# Side-chain substitutions in a minibinder against Pmp20

The target is peroxisomal membrane associated protein 20 (Pmp20) from Schizosaccharomyces pombe.

Target sequence: MVAVGSTLPKVTLWENKPEEVVEFPSQGKFIIVGVPGAFTPPCSSQVPGYIANEKQFAAKGISGIYVVAVNDVFVTKAWKKSFDGGEQSGVHFVADWNGEFTKAFDAGFDASGLLGPLRSKRYAAVVENGKVVKVFIENEVTDVDISSADKVLSSL

Starting minibinder: MRILIEVEMTDPKTGFVWVYFMNVDSPERLEELLKELMQRILERGVKKIEVRVRADDPELARELAELIVRIFKELGFTNIRVEIRGNEIRVTAEL

The two are predicted to dock like this:
Amino acid sequence: MVAVGSTLPKVTLWENKPEEVVEFPSQGKFIIVGVPGAFTPPCSSQVPGYIANEKQFAAKGISGIYVVAVNDVFVTKAWKKSFDGGEQSGVHFVADWNGEFTKAFDAGFDASGLLGPLRSKRYAAVVENGKVVKVFIENEVTDVDISSADKVLSSL
Amino acid sequence: MRILIEVEMTDPKTGFVWVYFMNVDSPERLEELLKELMQRILERGVKKIEVRVRADDPELARELAELIVRIFKELGFTNIRVEIRGNEIRVTAEL
Repeated sequence: MVAVGSTLPKVTLWENKPEEVVEFPSQGKFIIVGVPGAFTPPCSSQVPGYIANEKQFAAKGISGIYVVAVNDVFVTKAWKKSFDGGEQSGVHFVADWNGEFTKAFDAGFDASGLLGPLRSKRYAAVVENGKVVKVFIENEVTDVDISSADKVLSSL
Repeated sequence: MRILIEVEMTDPKTGFVWVYFMNVDSPERLEELLKELMQRILERGVKKIEVRVRADDPELARELAELIVRIFKELGFTNIRVEIRGNEIRVTAEL
């Protein structure tokens, strides 16, 4: 179960291209959105809400939104571009290609029957000053409900 | 069936408040998740907990309140207080 009150795992993550490392802010508030996999229908139904609500999240003090998938950076970059407004969006599409962040964040599940041996559960986490302060965990990885943008936004 | 759960905890050292938001589709799934969460909370030394639940109807809410109270008693919590308002419940407890 994703840990509340913990600092984030010190694990390398990537975005845009293989040499580009993600650095999470050490201060302020931001959101991590864990998803089972890029391009899958439930994940692709969830993300447009975060893109469309970037300004509303910013008005609540959210400095960034990081969608994390156990995929390589070429996949996550292509996925971002596949959304209307995705390329221009400030939402980060983050590659956890080896699953080490997801494993260390206690957010993994075995998806061997469909997607691969380790994938992320569906969750949203609000991080404040380097610590996880709120977690929204879906009952089923295929559900988009309490981790949707509008549900997370309404809690802020 | 949809059961919405919020679990609020206070860090004893800093007073910082943490919240888990969960949904489940059965009382059995609620019991599983709540017991798992409580084990992690006890390991961290949290002494004050509030659980808020919204159920589909008042009868289910009463059943869930009884379930949550039983779980808290089994885990050694005291000063258990329950408020039920229609399909919503709030349970607070201390160690």

All structures and binding effects here are computed, and would need experiments to confirm them.

## 1. W18H

Binder W18, on strand 2, rests against V4 and G5 in the target's N-terminal loop. Computed against the starting design, W18H is strongly negative for binding.

The variant has no reliable placement on the target, so its contacts cannot be read. Histidine is probably too small and polar to cover this nonpolar patch. The starting design stays.

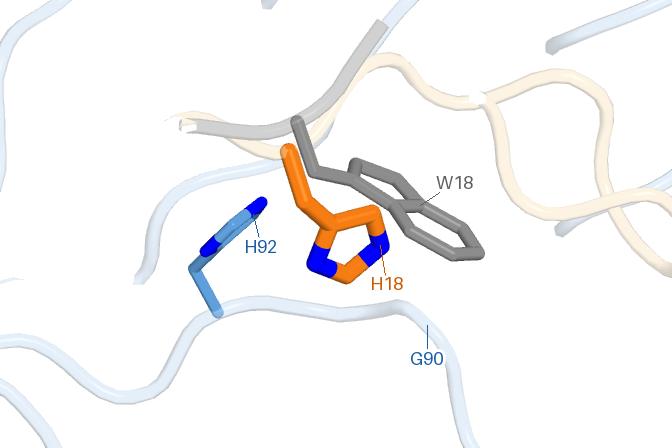
W18H near target G90 and H92, with the old binder overlaid on the new pose, the old side chain gray, the new one orange and target residues blue. The close-ups each come from a single predicted structure, whose polar contacts are dashed; a bond that most other predictions lack is treated as absent in the text.

## 2. N23I

Further along strand 2, N23 hydrogen-bonds to target D145 and the backbone of N139, and lies against I146. Of the starting design and the N23I variant, the better predicted binder is the starting design.

How the variant docks is uncertain. An isoleucine side chain cannot make hydrogen bonds, which likely explains the loss, and N23 is kept.

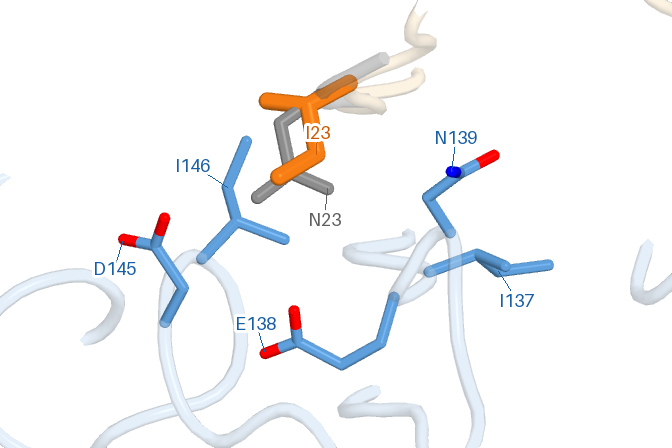
N23I with target I137, E138, N139, D145 and I146.

## 3. Y20W

Y20, in the middle of strand 2, sits among target M1, V2, V4, V135 and I137 and hydrogen-bonds to the V2 backbone. Y20W appears highly detrimental to predicted binding.

No dependable complex emerges. Tryptophan is bulkier and lacks the hydroxyl, so it may be unable to reproduce tyrosine's combination of fit and hydrogen bonding. Y20 remains.

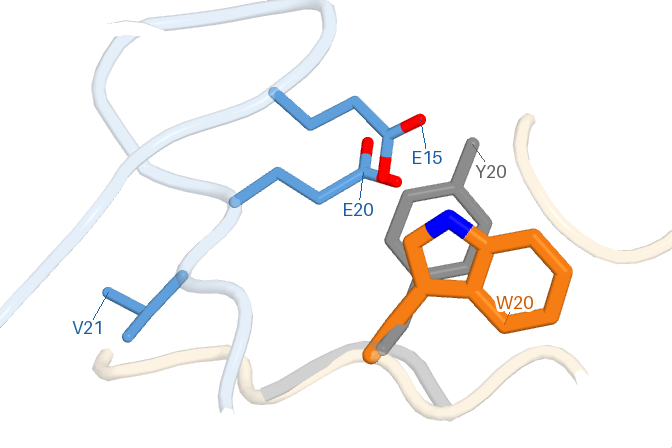
Y20W near target E15, E20 and V21, with the old binder overlaid on the new pose.

## 4. W18Y

Tyrosine now replaces the tryptophan lying on target V4 and G5. Judged against the starting design, the W18Y variant's modelled hold on the target is firmer.

Y18 retains that packing and adds target V133. Elsewhere, binder F21 reaches target S155, and binder R2 comes near the like-charged target K151. Tyrosine plausibly offers more packing surface than histidine while fitting more easily than tryptophan. This becomes the best design so far.

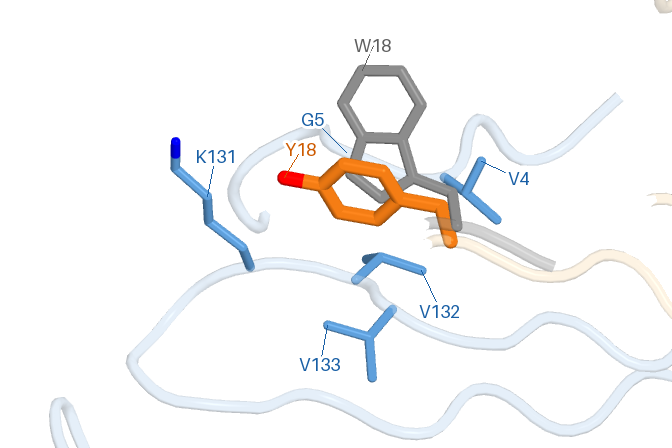
W18Y with target V4, G5, K131, V132 and V133.

## 5. N23D

This substitution puts a charge at binder position 23, where asparagine hydrogen-bonds to target D145 and the N139 backbone. Carrying N23D, the computed complex appears far less stable than that of the best design so far.

The binding geometry is unresolved. Aspartate has nearly asparagine's shape, but its side chain cannot donate hydrogen bonds and would probably repel D145. That repulsion could be why the penalty is heavier than for isoleucine. N23 stays.

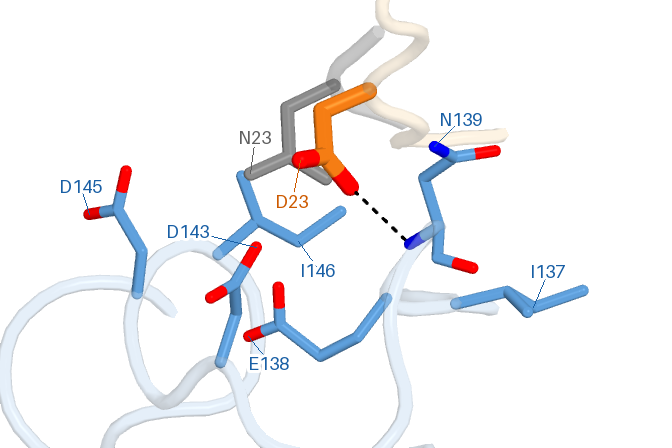
N23D with target I137, E138, N139, D143, D145 and I146.

## 6. V24D

V24, also on strand 2, only grazes target N139. On this prediction, V24D would make binding much weaker.

There is no trustworthy pose, and valine's slight contact does not explain so large an effect. Aspartate is a poor strand former, and it may also add unwelcome charge near target E140 and binder D25. The substitution is dropped.

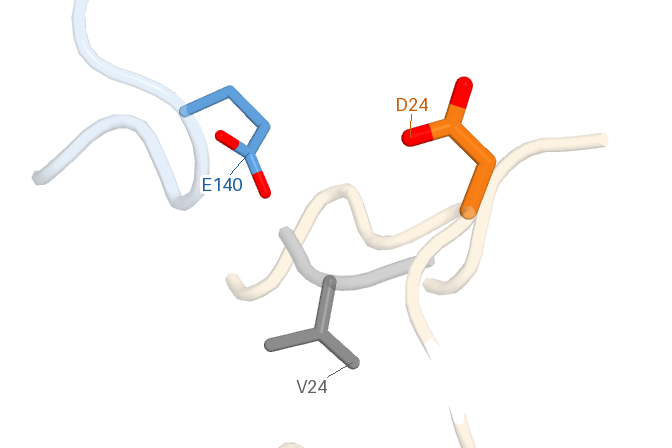
V24D near target E140, with the old binder overlaid on the new pose.

## 7. L37M

L37, on the binder's first helix, leans on target M1. Computed against the best design so far, L37M is about flat for binding.

M37 only brushes M1. Binder N23 loses its contacts with target I146 and the N139 backbone, while binder D25 is no longer close to the like-charged target E140. These shifts may offset one another. Leucine is retained.

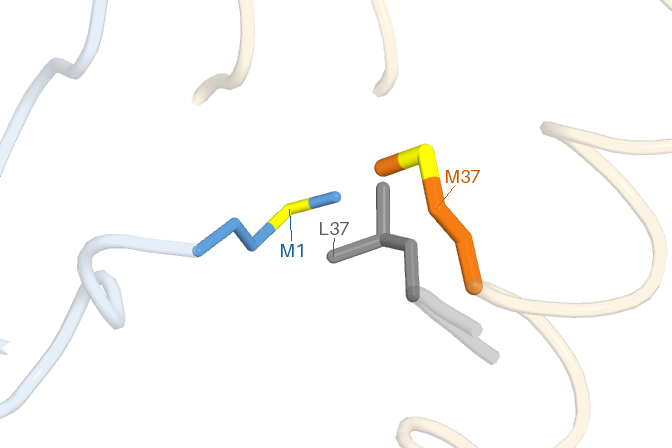
L37M with target M1.

## 8. M22L

M22, on strand 2, makes only glancing contact with target I137 and I146. Between the best design so far and the M22L variant, the former is predicted to bind far better.

The variant cannot be placed with confidence, and the old contacts say little about why. Perhaps leucine's branched, nonplanar shape fits badly beside the paired strands of binder and target. M22L is not carried forward.

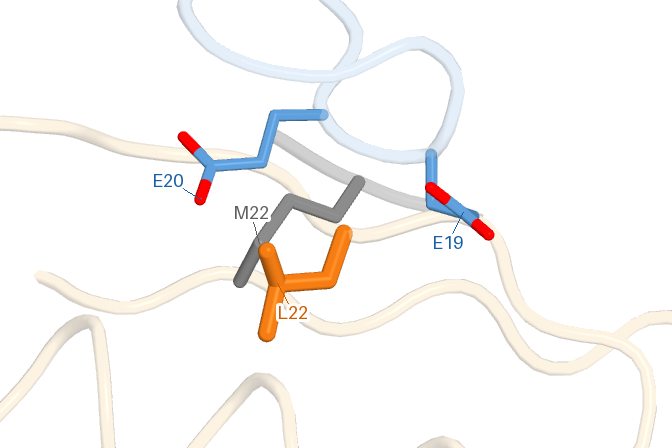
M22L near target E19 and E20, with the old binder overlaid on the new pose.

## 9. M22F

The same methionine, just within reach of target I137 and I146, becomes phenylalanine. In the model, M22F appears beneficial to binding.

F22 packs against target M1 and I137. Since leucine is also hydrophobic, the gain probably comes from the reach and flat shape of the ring. M22F joins W18Y in the best design so far.

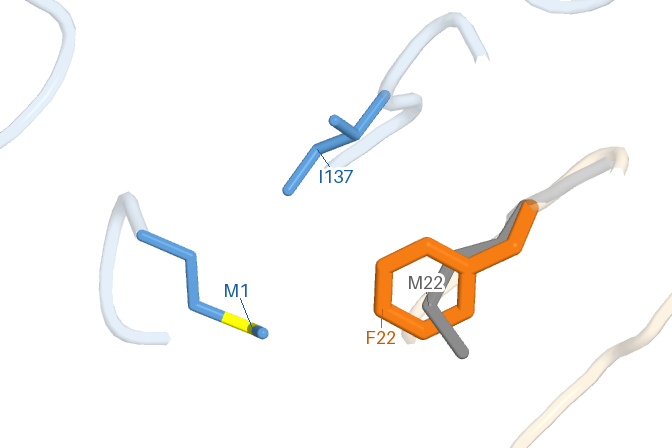
M22F with target M1 and I137.

## 10. E36V

E36, on helix 1, lies against target M1. Relative to the best design so far, the E36V variant's predicted hold on the target is looser.

V36 still touches M1, and binder L33 and L37 gain packing there. On strand 2, however, F21 loses target S155 and N23 loses target I146. Valine is poorly suited to helices, and it may shift the binder toward M1 at the strand's expense. E36 is kept.

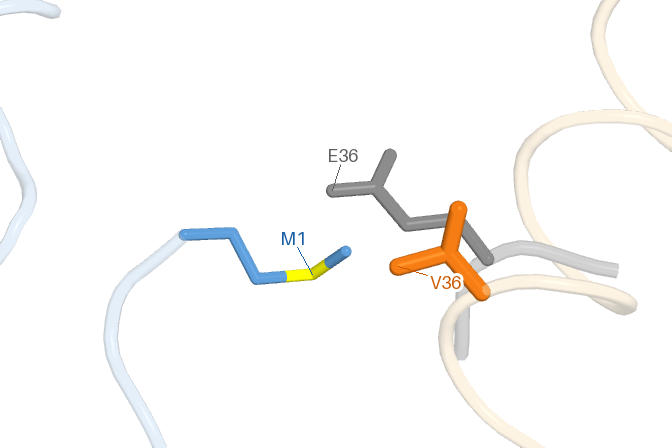
E36V with target M1.

## 11. F16E

F16, early in strand 2, touches target V133 in the starting design but has no consistent partner in the best design so far. With F16E, the modelled complex appears more stable.

E16 forms a salt bridge with target K131. The likely gain is that an underused hydrophobic ring gives way to a complementary charge. F16E is carried forward with W18Y+M22F.

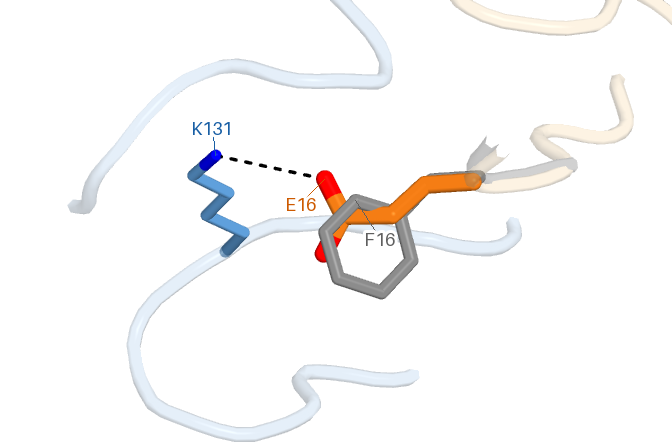
F16E with target K131.

## 12. R44Y

From helix 1, R44 hydrogen-bonds to the backbone of target V4 and rests on G5. By this prediction, R44Y would make binding little different.

Y44 finds no lasting target contact and binder M9 loses target V4, but binder R40 gains a hydrogen bond to the target's M1 backbone. That bond may compensate, or R44 may simply contribute little. Arginine stays.

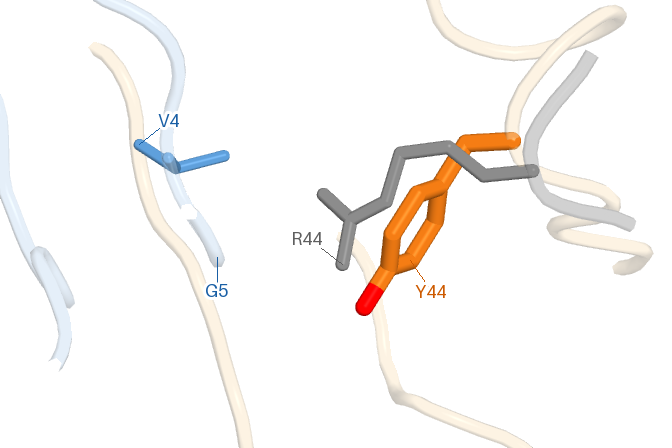
R44Y with target V4 and G5.

## 13. V19I

V19 pairs strand 2 with the target through main-chain hydrogen bonds to V133 and V135. Computed against the best design so far, V19I is essentially neutral for binding.

I19 preserves the pairing and adds contact with target K134. Binder R29 gains a hydrogen bond to target N139, while binder Y20 loses target A3. The backbone seems to do the work here, and either beta-branched residue supports it. V19 remains.

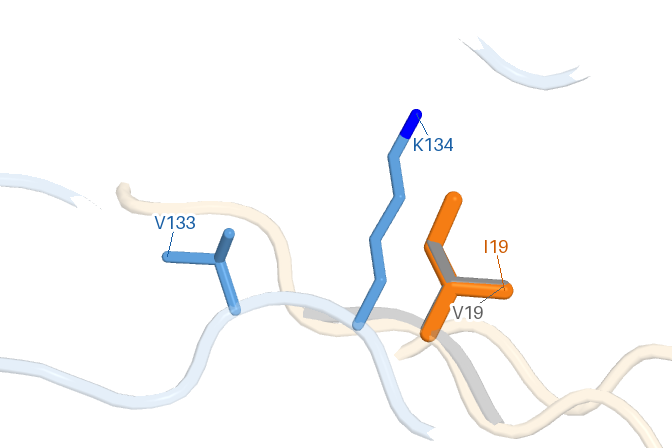
V19I with target V133 and K134.

## 14. Y20V

Binder Y20 now contacts target M1, A3, V4, V135 and I137, with hydrogen bonds to the V2 and V4 backbone. Of the two, the best design so far and the Y20V variant, the better predicted binder is the best design so far.

V20 keeps only the packing on V4. Binder Y18, V19 and L33 pick up contacts, but F21 loses target S155 and F22 loses target M1. Taken with Y20W, this suggests that the site needs tyrosine's size, its hydroxyl, or both. Y20 stays.

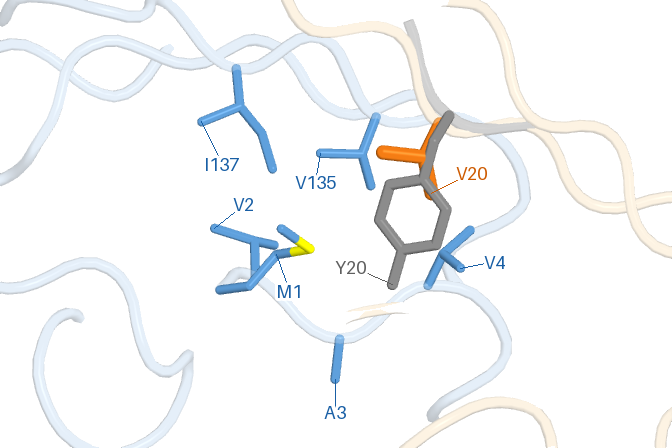
Y20V with target M1, V2, A3, V4, V135 and I137.

## The resulting design

The best design overall is W18Y+M22F+F16E. It has a confidently modelled interface and is predicted to bind far better than the start.

Final sequence: MRILIEVEMTDPKTGEVYVYFFNVDSPERLEELLKELMQRILERGVKKIEVRVRADDPELARELAELIVRIFKELGFTNIRVEIRGNEIRVTAEL

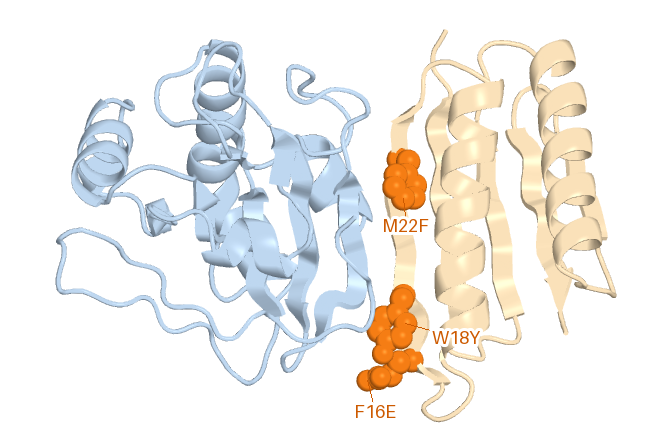
The whole final complex, with the target pale blue, the binder pale orange and the side chains that differ from the start as orange spheres.

## What Pmp20 wants from a binder

The predictions favor a binder strand that pairs with target V133, V135 and I137 through the backbone of positions 19 and 21. Valine and isoleucine serve about equally at 19. Around this pairing they favor particular aromatics: tyrosine at 18 against target V4, G5 and V133, tyrosine at 20 between the target's N-terminus and its strand, and phenylalanine at 22 against target M1 and I137.

Toward the strand's ends, the preference turns polar. Glutamate at 16 complements target K131, and asparagine at 23 offers hydrogen bonds to the acidic loop region around target E138, N139 and D145. Helix 1 covers the target's N-terminus and tolerates methionine at 37 or tyrosine at 44, with no predicted gain.

The predictions argue against histidine at binder position 18, tryptophan or valine at 20, leucine at 22, isoleucine at 23, aspartate at 23 or 24, and valine at 36.